# Minibinder replacements against nucleoid-associated protein H2064_02350

Methionine is the signature residue of this site on the bacterial nucleoid-associated protein H2064_02350. It recurs along an N-terminal helix, forming a greasy surface beside the target's C-terminal tail.

Target sequence: MKLPGNMKSMMKQAEKMKQQMEQLQEKAGEEIIEVSSGGGMVKVSAKAKGEILSITIEDEIIESKDKEMMQDLIQAAINESLEKGKVTIKETMNKAAAAMGIPPGLL

Starting minibinder, 69 residues: GPTKKQLRRRHLDSLLAEVRAGATPGDEDAQQGVAGLDYIMEALDEAETDEEVIDLAYLAAFFFARRRA

Modelled complex:
Amino acid sequence: MKLPGNMKSMMKQAEKMKQQMEQLQEKAGEEIIEVSSGGGMVKVSAKAKGEILSITIEDEIIESKDKEMMQDLIQAAINESLEKGKVTIKETMNKAAAAMGIPPGLL
Amino acid sequence: GPTKKQLRRRHLDSLLAEVRAGATPGDEDAQQGVAGLDYIMEALDEAETDEEVIDLAYLAAFFFARRRA
Repeated sequence: MKLPGNMKSMMKQAEKMKQQMEQLQEKAGEEIIEVSSGGGMVKVSAKAKGEILSITIEDEIIESKDKEMMQDLIQAAINESLEKGKVTIKETMNKAAAAMGIPPGLL
Repeated sequence: GPTKKQLRRRHLDSLLAEVRAGATPGDEDAQQGVAGLDYIMEALDEAETDEEVIDLAYLAAFFFARRRA
């Protein structure tokens, strides 16, 4: 073959693999992440893709009247939920790639 | 640490060395594998967008996946 004769066919099959991995990533992004801060005084529920679904604040922290602490605990829980979501998606994708025999870091 | 593109290049260099070592002049499948990897490595060096790099990474991933079969 003067050209890689099956390159076009291989590109089509690689596109199918890409579409399957994108679908898996989308599904992984819908997973629910729950975190808390301040020993449970603030709880955040989020999708792994970064959508915050709810923030629950216990009366104890509200009754303390410490606005700065409440803000810090909310921020901490949100930041942790976002980071945990990224890790969850990455681990799901790494497992799928490994099952297919793909070296780490290629994708 | 190394960039993702550098890691991808390193993996492709290793695969190409394996494929070349096993390729005889009369083995059309092996020669096509060498040509395909040469194409990917050349295209990766010239890629300018993240989309181009990702598409080439999936093409390379297909080569690794076929090796397993």

All structures and outcomes here are computed predictions, and none has been measured.

## Trial 1: A57->I, F62->N, F64->V

In the binder's third helix, A57 grazes target L106 and L107, F62 covers target M10, Q13, A14 and M17, and F64 meets target P103 and L106. The variant ranks lower than the start. I57 packs against the tail and N62 hydrogen-bonds to the target M10 backbone, but V64 has no steady partner. Lost nonpolar packing may outweigh the gains.

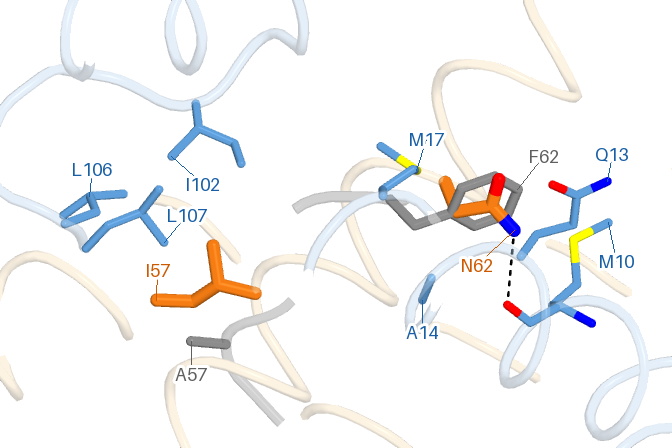
F62->N and A57->I near target M10, M17 and L106, with old side chains gray, new ones orange and target residues blue. These views use one predicted model apiece and draw its polar contacts as dashes; the description keeps to bonds found in a majority of the models.

## Trial 2: A35->I, I54->T, A65->I

A35, in helix 2, rests on target P4, while I54 skims target K18 and A65 skims target M17 and M100. The modelled interaction gets weaker. No reliable pose emerges, so contacts cannot explain the loss.

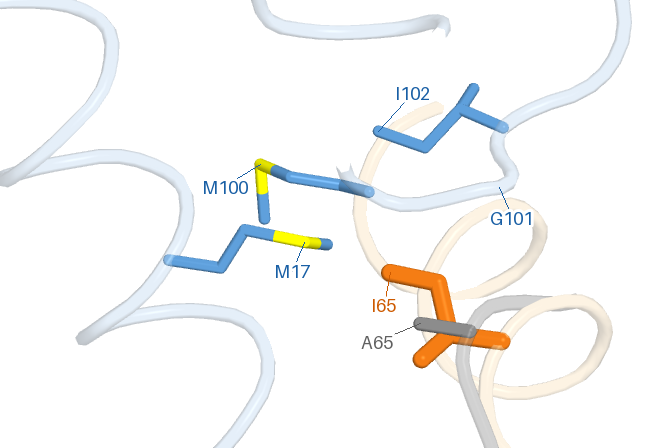
A65->I beside target M17, M100 and I102.

## Trial 3: G36->L, L59->F, F64->R

G36 hardly reaches target M7, L59 nestles among target M7, M10, M11 and A14, and F64 lies against the tail. These replacements rank far lower, with no dependable pose. Phenylalanine may be too bulky for the leucine's niche.

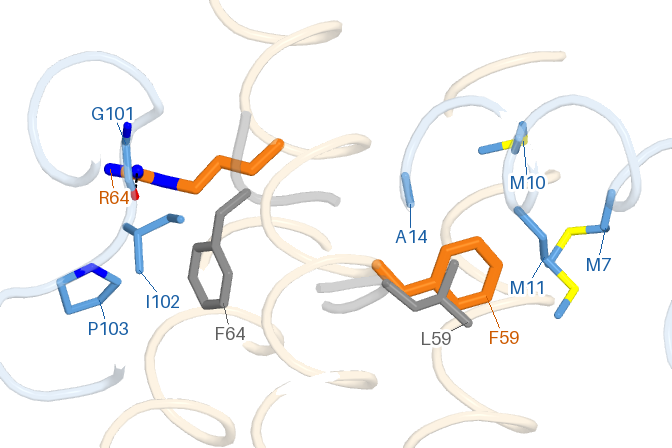
L59->F and F64->R with target M7, M10, M11 and P103.

## Trial 4: H11->W, Q32->E, Y58->F

H11, in helix 1, contacts target P103 and P4, Q32 hydrogen-bonds to target N6, and Y58 spans target M17, K18, M21 and L107. By the model, the variant is much less likely to bind. Its placement is uncertain, though tryptophan could crowd the tail's prolines.

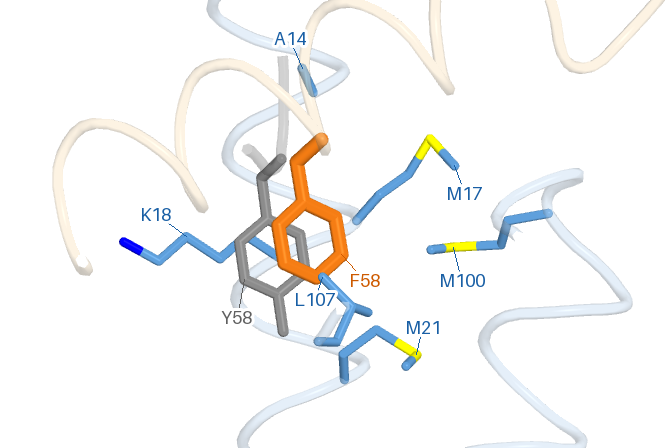
Y58->F among target M17, K18, M21 and L107.

## Trial 5: R8->Q, Y58->R, R66->E

R8 hydrogen-bonds to the backbone of target L106 and L107, Y58 bridges the target's helix and tail, and R66 brushes target M10. The set is predicted to diminish binding sharply and yields no trustworthy pose. Arginine at 58 plausibly suits neither the methionines nor the positive target K18.

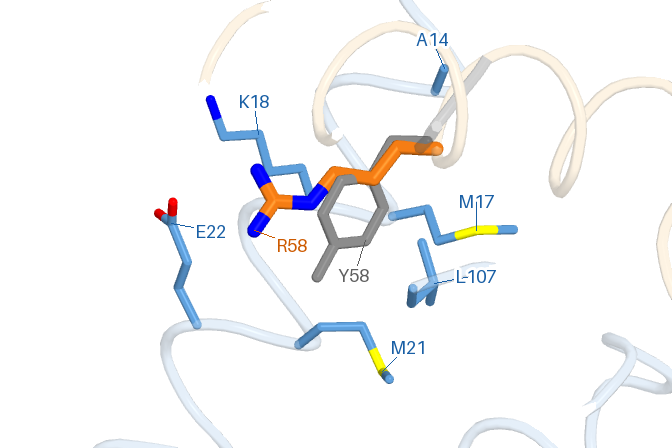
Y58->R, overlaid on the starting pose, near target M17, K18 and M21.

## Trial 6: R8->K, L59->D, F64->Q

R8 and F64 both touch target L106, and L59 sits in the methionine cluster. The variant falls far down the ranking and cannot be placed reliably. Burying a charged aspartate among methionines is a likely cost.

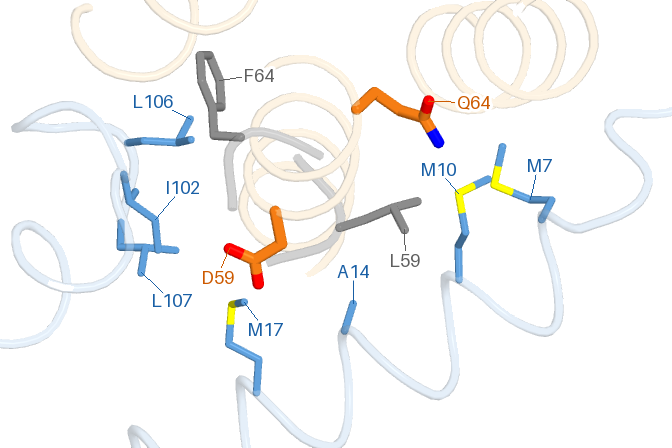
L59->D and F64->Q, overlaid on the starting pose, near target M7, M10 and L106.

## Trial 7: R8->E, A61->T, F62->H

R8 holds the tail's backbone, A61 touches target I102, and F62 lies along the target helix. Predicted binding weakens greatly, leaving the pose unresolved. Added polarity at 61 and 62 may suit this greasy surface poorly, and glutamate cannot donate arginine's hydrogen bonds.

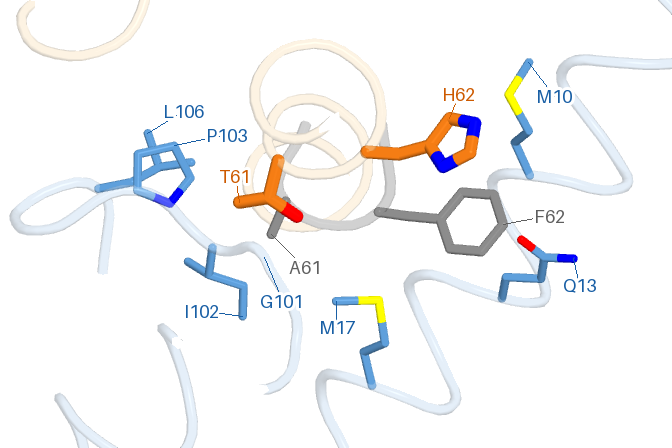
F62->H and A61->T with target M10, M17 and I102.

## Trial 8: G36->Q, F62->V, F64->R

The start is still the working design, with G36 close to target M7, F62 over target M10 and M17, and F64 on target P103 and L106. The variant ranks far higher and becomes the working design.

Q36 hydrogen-bonds to the target G5 backbone and packs against target M7 and M10. V62 retains most of the phenylalanine's partners, R64 touches target P103, and the unchanged R66 gains hydrogen bonds to target S9 and Q13. Glutamine may fill a gap while the compact valine lets R66 approach, but neither effect is isolated.

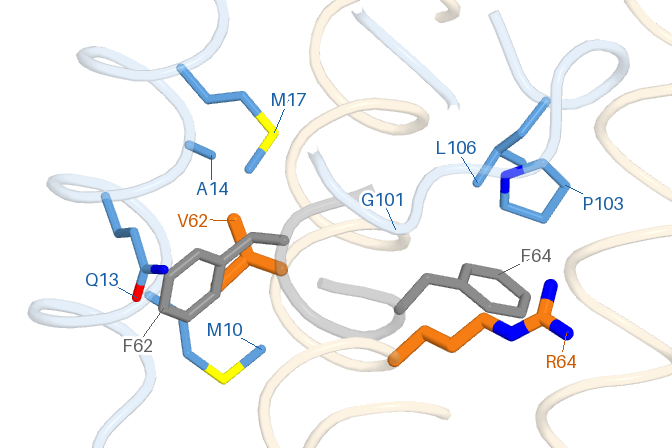
F62->V and F64->R with target M10, Q13, A14 and P103.

## Trial 9: Q32->I, A61->Y, F63->W

Q32 hydrogen-bonds to target N6, A61 meets target I102, and F63 leans on target M10. The model finds this variant less likely to bind than the working design. Y61 reaches target M17 and M100, and W63 keeps target M10, but I32 cannot make glutamine's bond. Y39 and L59 also lose methionine contacts, suggesting that the larger rings shift the binder.

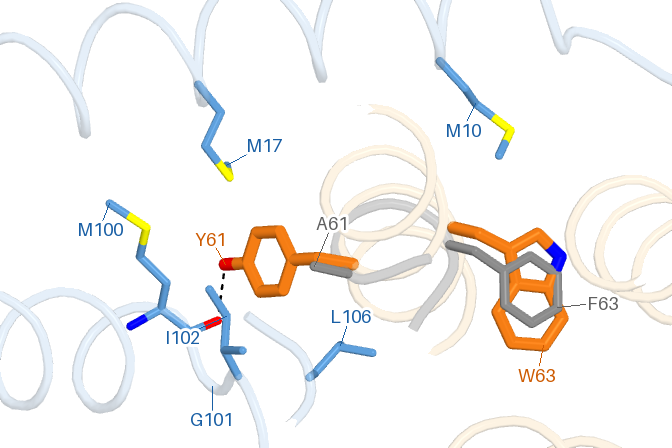
A61->Y and F63->W near target M10, M17, M100 and I102.

## Trial 10: Y39->E, F63->I, R66->Q

Y39 spreads across target M1, L3, P4, M7 and M11, F63 touches target M10, and R66 bonds to target S9 and Q13. The result ranks lower. E39 keeps only target P4 and M7, I63 stays on target M10, and Q66 lacks the serine bond. Losing tyrosine's broad face probably contributes.

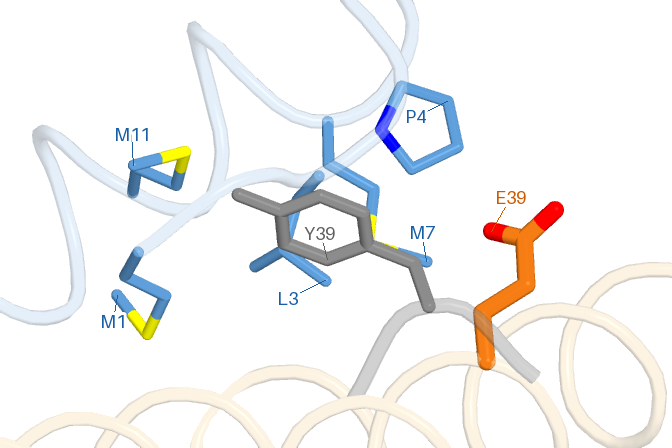
Y39->E beside target M1, L3, P4, M7 and M11.

## Trial 11: A35->K, A61->L, V62->L

A35 sits against target P4, A61 against target I102, and V62 against target M10, Q13 and A14. The modelled interaction gets much weaker, without a credible pose. Every replacement adds bulk, so crowding is plausible.

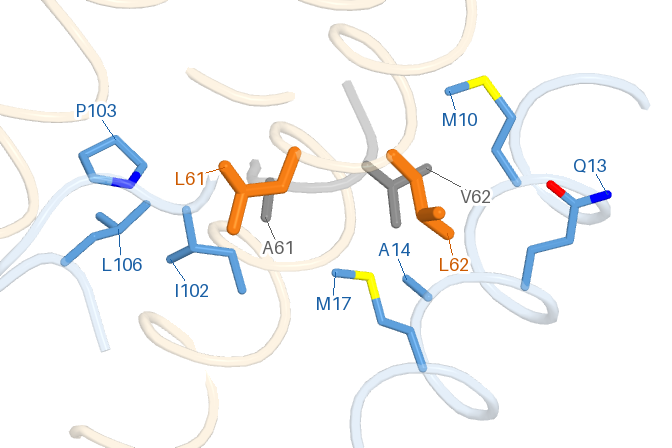
V62->L and A61->L with target M10, A14 and I102.

## Trial 12: R8->I, A57->L, Y58->Q

R8 and A57 contact target L106, while Y58 lies among target A14, M17, K18, M21 and L107. Binding is predicted to diminish steeply. The new contacts are uncertain, but glutamine probably cannot reproduce the ring's nonpolar packing.

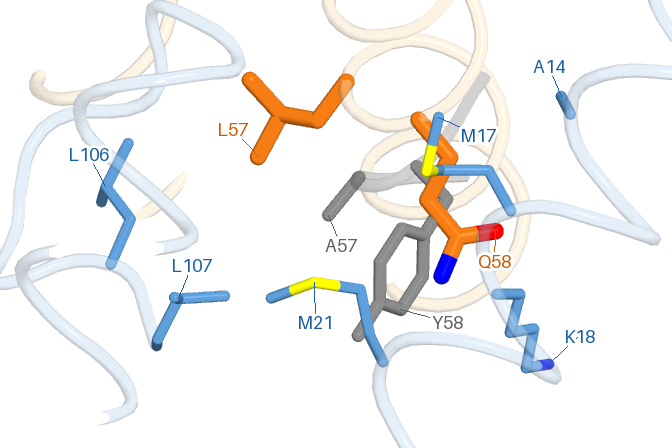
Y58->Q and A57->L near target M17, M21, L106 and L107.

## Trial 13: D55->E, V62->L, F63->Y

D55 forms a salt bridge with target K18, and V62 and F63 share target M10. This combination ranks far lower and has no settled pose. Leucine at 62 again accompanies a large loss, hinting at a poor fit, though it is never tested alone.

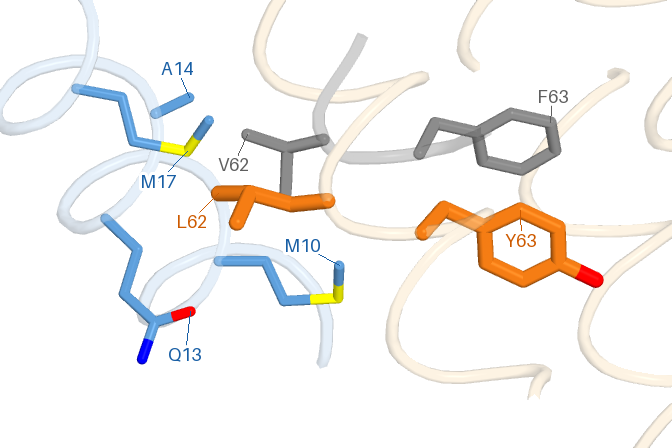
V62->L and F63->Y with target M10, Q13, A14 and M17.

## Trial 14: R8->L, T24->S, Y58->F

R8 bonds to the tail's backbone, T24 lies in a loop without steady target contact, and Y58 sits between the target's helix and tail. The modelled interaction gets much stronger, and all these replacements enter the working design.

L8 packs against target L106, while the binder's K4 now bonds to the backbone of target G105 and L106. F58 adds target I102, and S24 remains uninvolved. K4 may take over arginine's polar role while leucine supplies packing. Y58->F also appears in the much weaker prediction of trial 4, so it does not guarantee a gain.

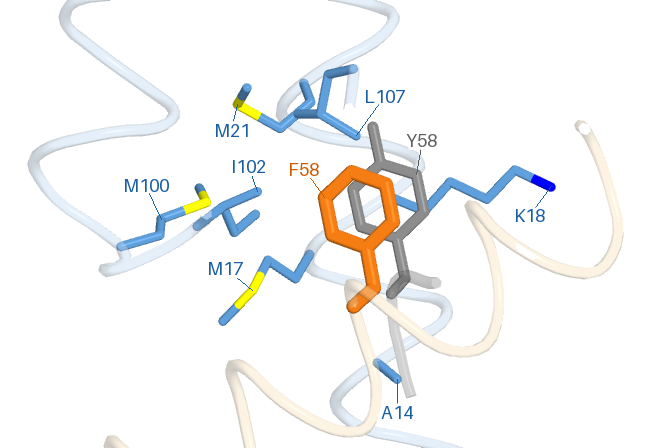
Y58->F among target M17, M21, I102 and L107.

## Trial 15: Q32->E, A57->T, F58->Y

Q32 now only grazes target G5 and N6, A57 skims target I102 and L106, and F58 links target M17 and M21 with the tail. The ranking is essentially unchanged, so the working design stays. E32 bonds to target N6 and T57 packs against the tail, while Y58 loses target I102 and K4 loses its bond to target L106. These shifts may cancel, and either ring seems acceptable at 58.

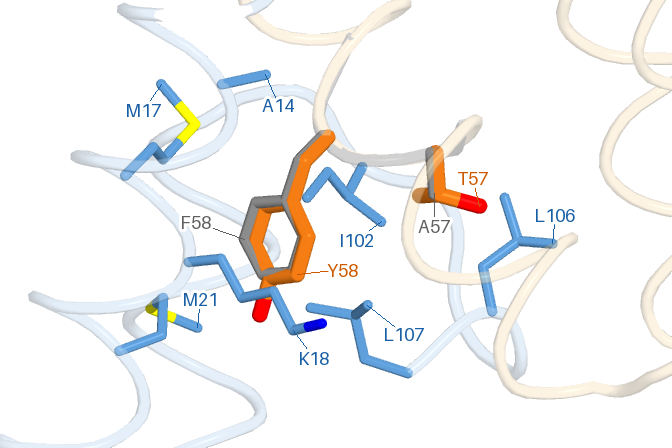
F58->Y and A57->T near target M17, I102, L106 and L107.

## Trial 16: K4->L, A61->W, R66->H

K4 bonds to the tail's backbone, A61 touches target M17 and I102, and R66 bonds to target S9 and Q13. By the model, binding becomes far less likely. W61 contacts the tail broadly, but L4 only packs against target L106, and H66 keeps only target Q13. Extra packing apparently fails to repay the lost hydrogen bonds.

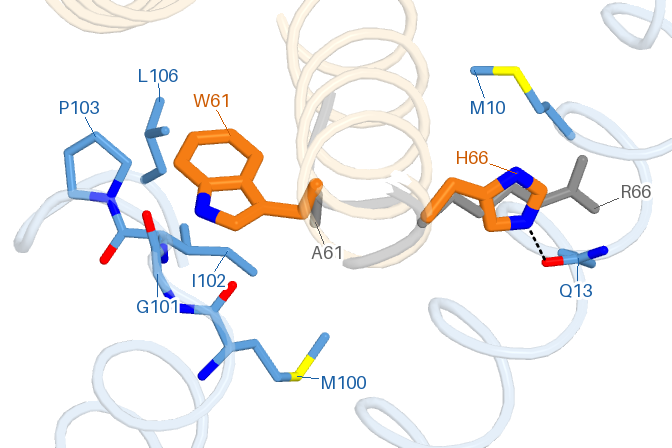
A61->W and R66->H with target Q13, M100, I102 and P103.

## The resulting design

The best design comes from trial 14. It carries R8->L, T24->S, G36->Q, Y58->F, F62->V and F64->R, ranks far higher than the start, and has a confidently predicted interface.

Final sequence: GPTKKQLLRRHLDSLLAEVRAGASPGDEDAQQGVAQLDYIMEALDEAETDEEVIDLAFLAAVFRARRRA

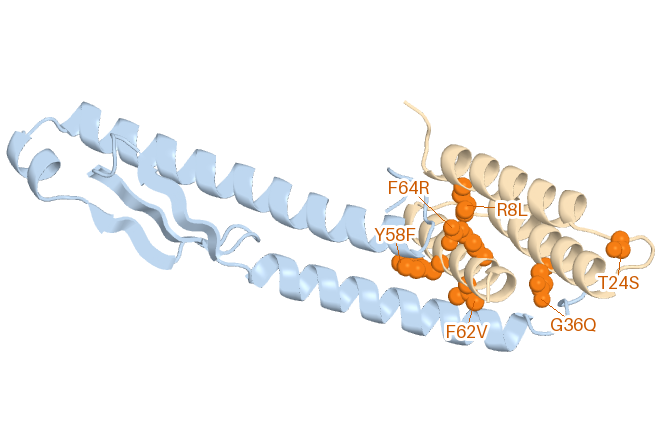
The whole final complex, with the target pale blue, the binder pale orange and side chains that differ from the start as orange spheres.

## What this target wants from a binder

The predictions favor a nonpolar face on helix 3 against the target's methionines: an aromatic ring at 58, leucine at 59, alanine at 61, valine at 62 and phenylalanine at 63. On helix 2, a small A35, Q36 and a broad Y39 cover the target's N terminus, while L7 and L8 on helix 1 meet target L106.

Around this core, the favored design uses polar side chains. K4 and Q36 bond to target backbone, R66 bonds to target S9 and Q13, and E51 and D55 pair with target K18.

The predictions disfavor charge at 39, 58 or 59, bulk at 35 or 61, and leucine or polar side chains at 62. Because the replacements come in groups, each single-position preference remains an inference.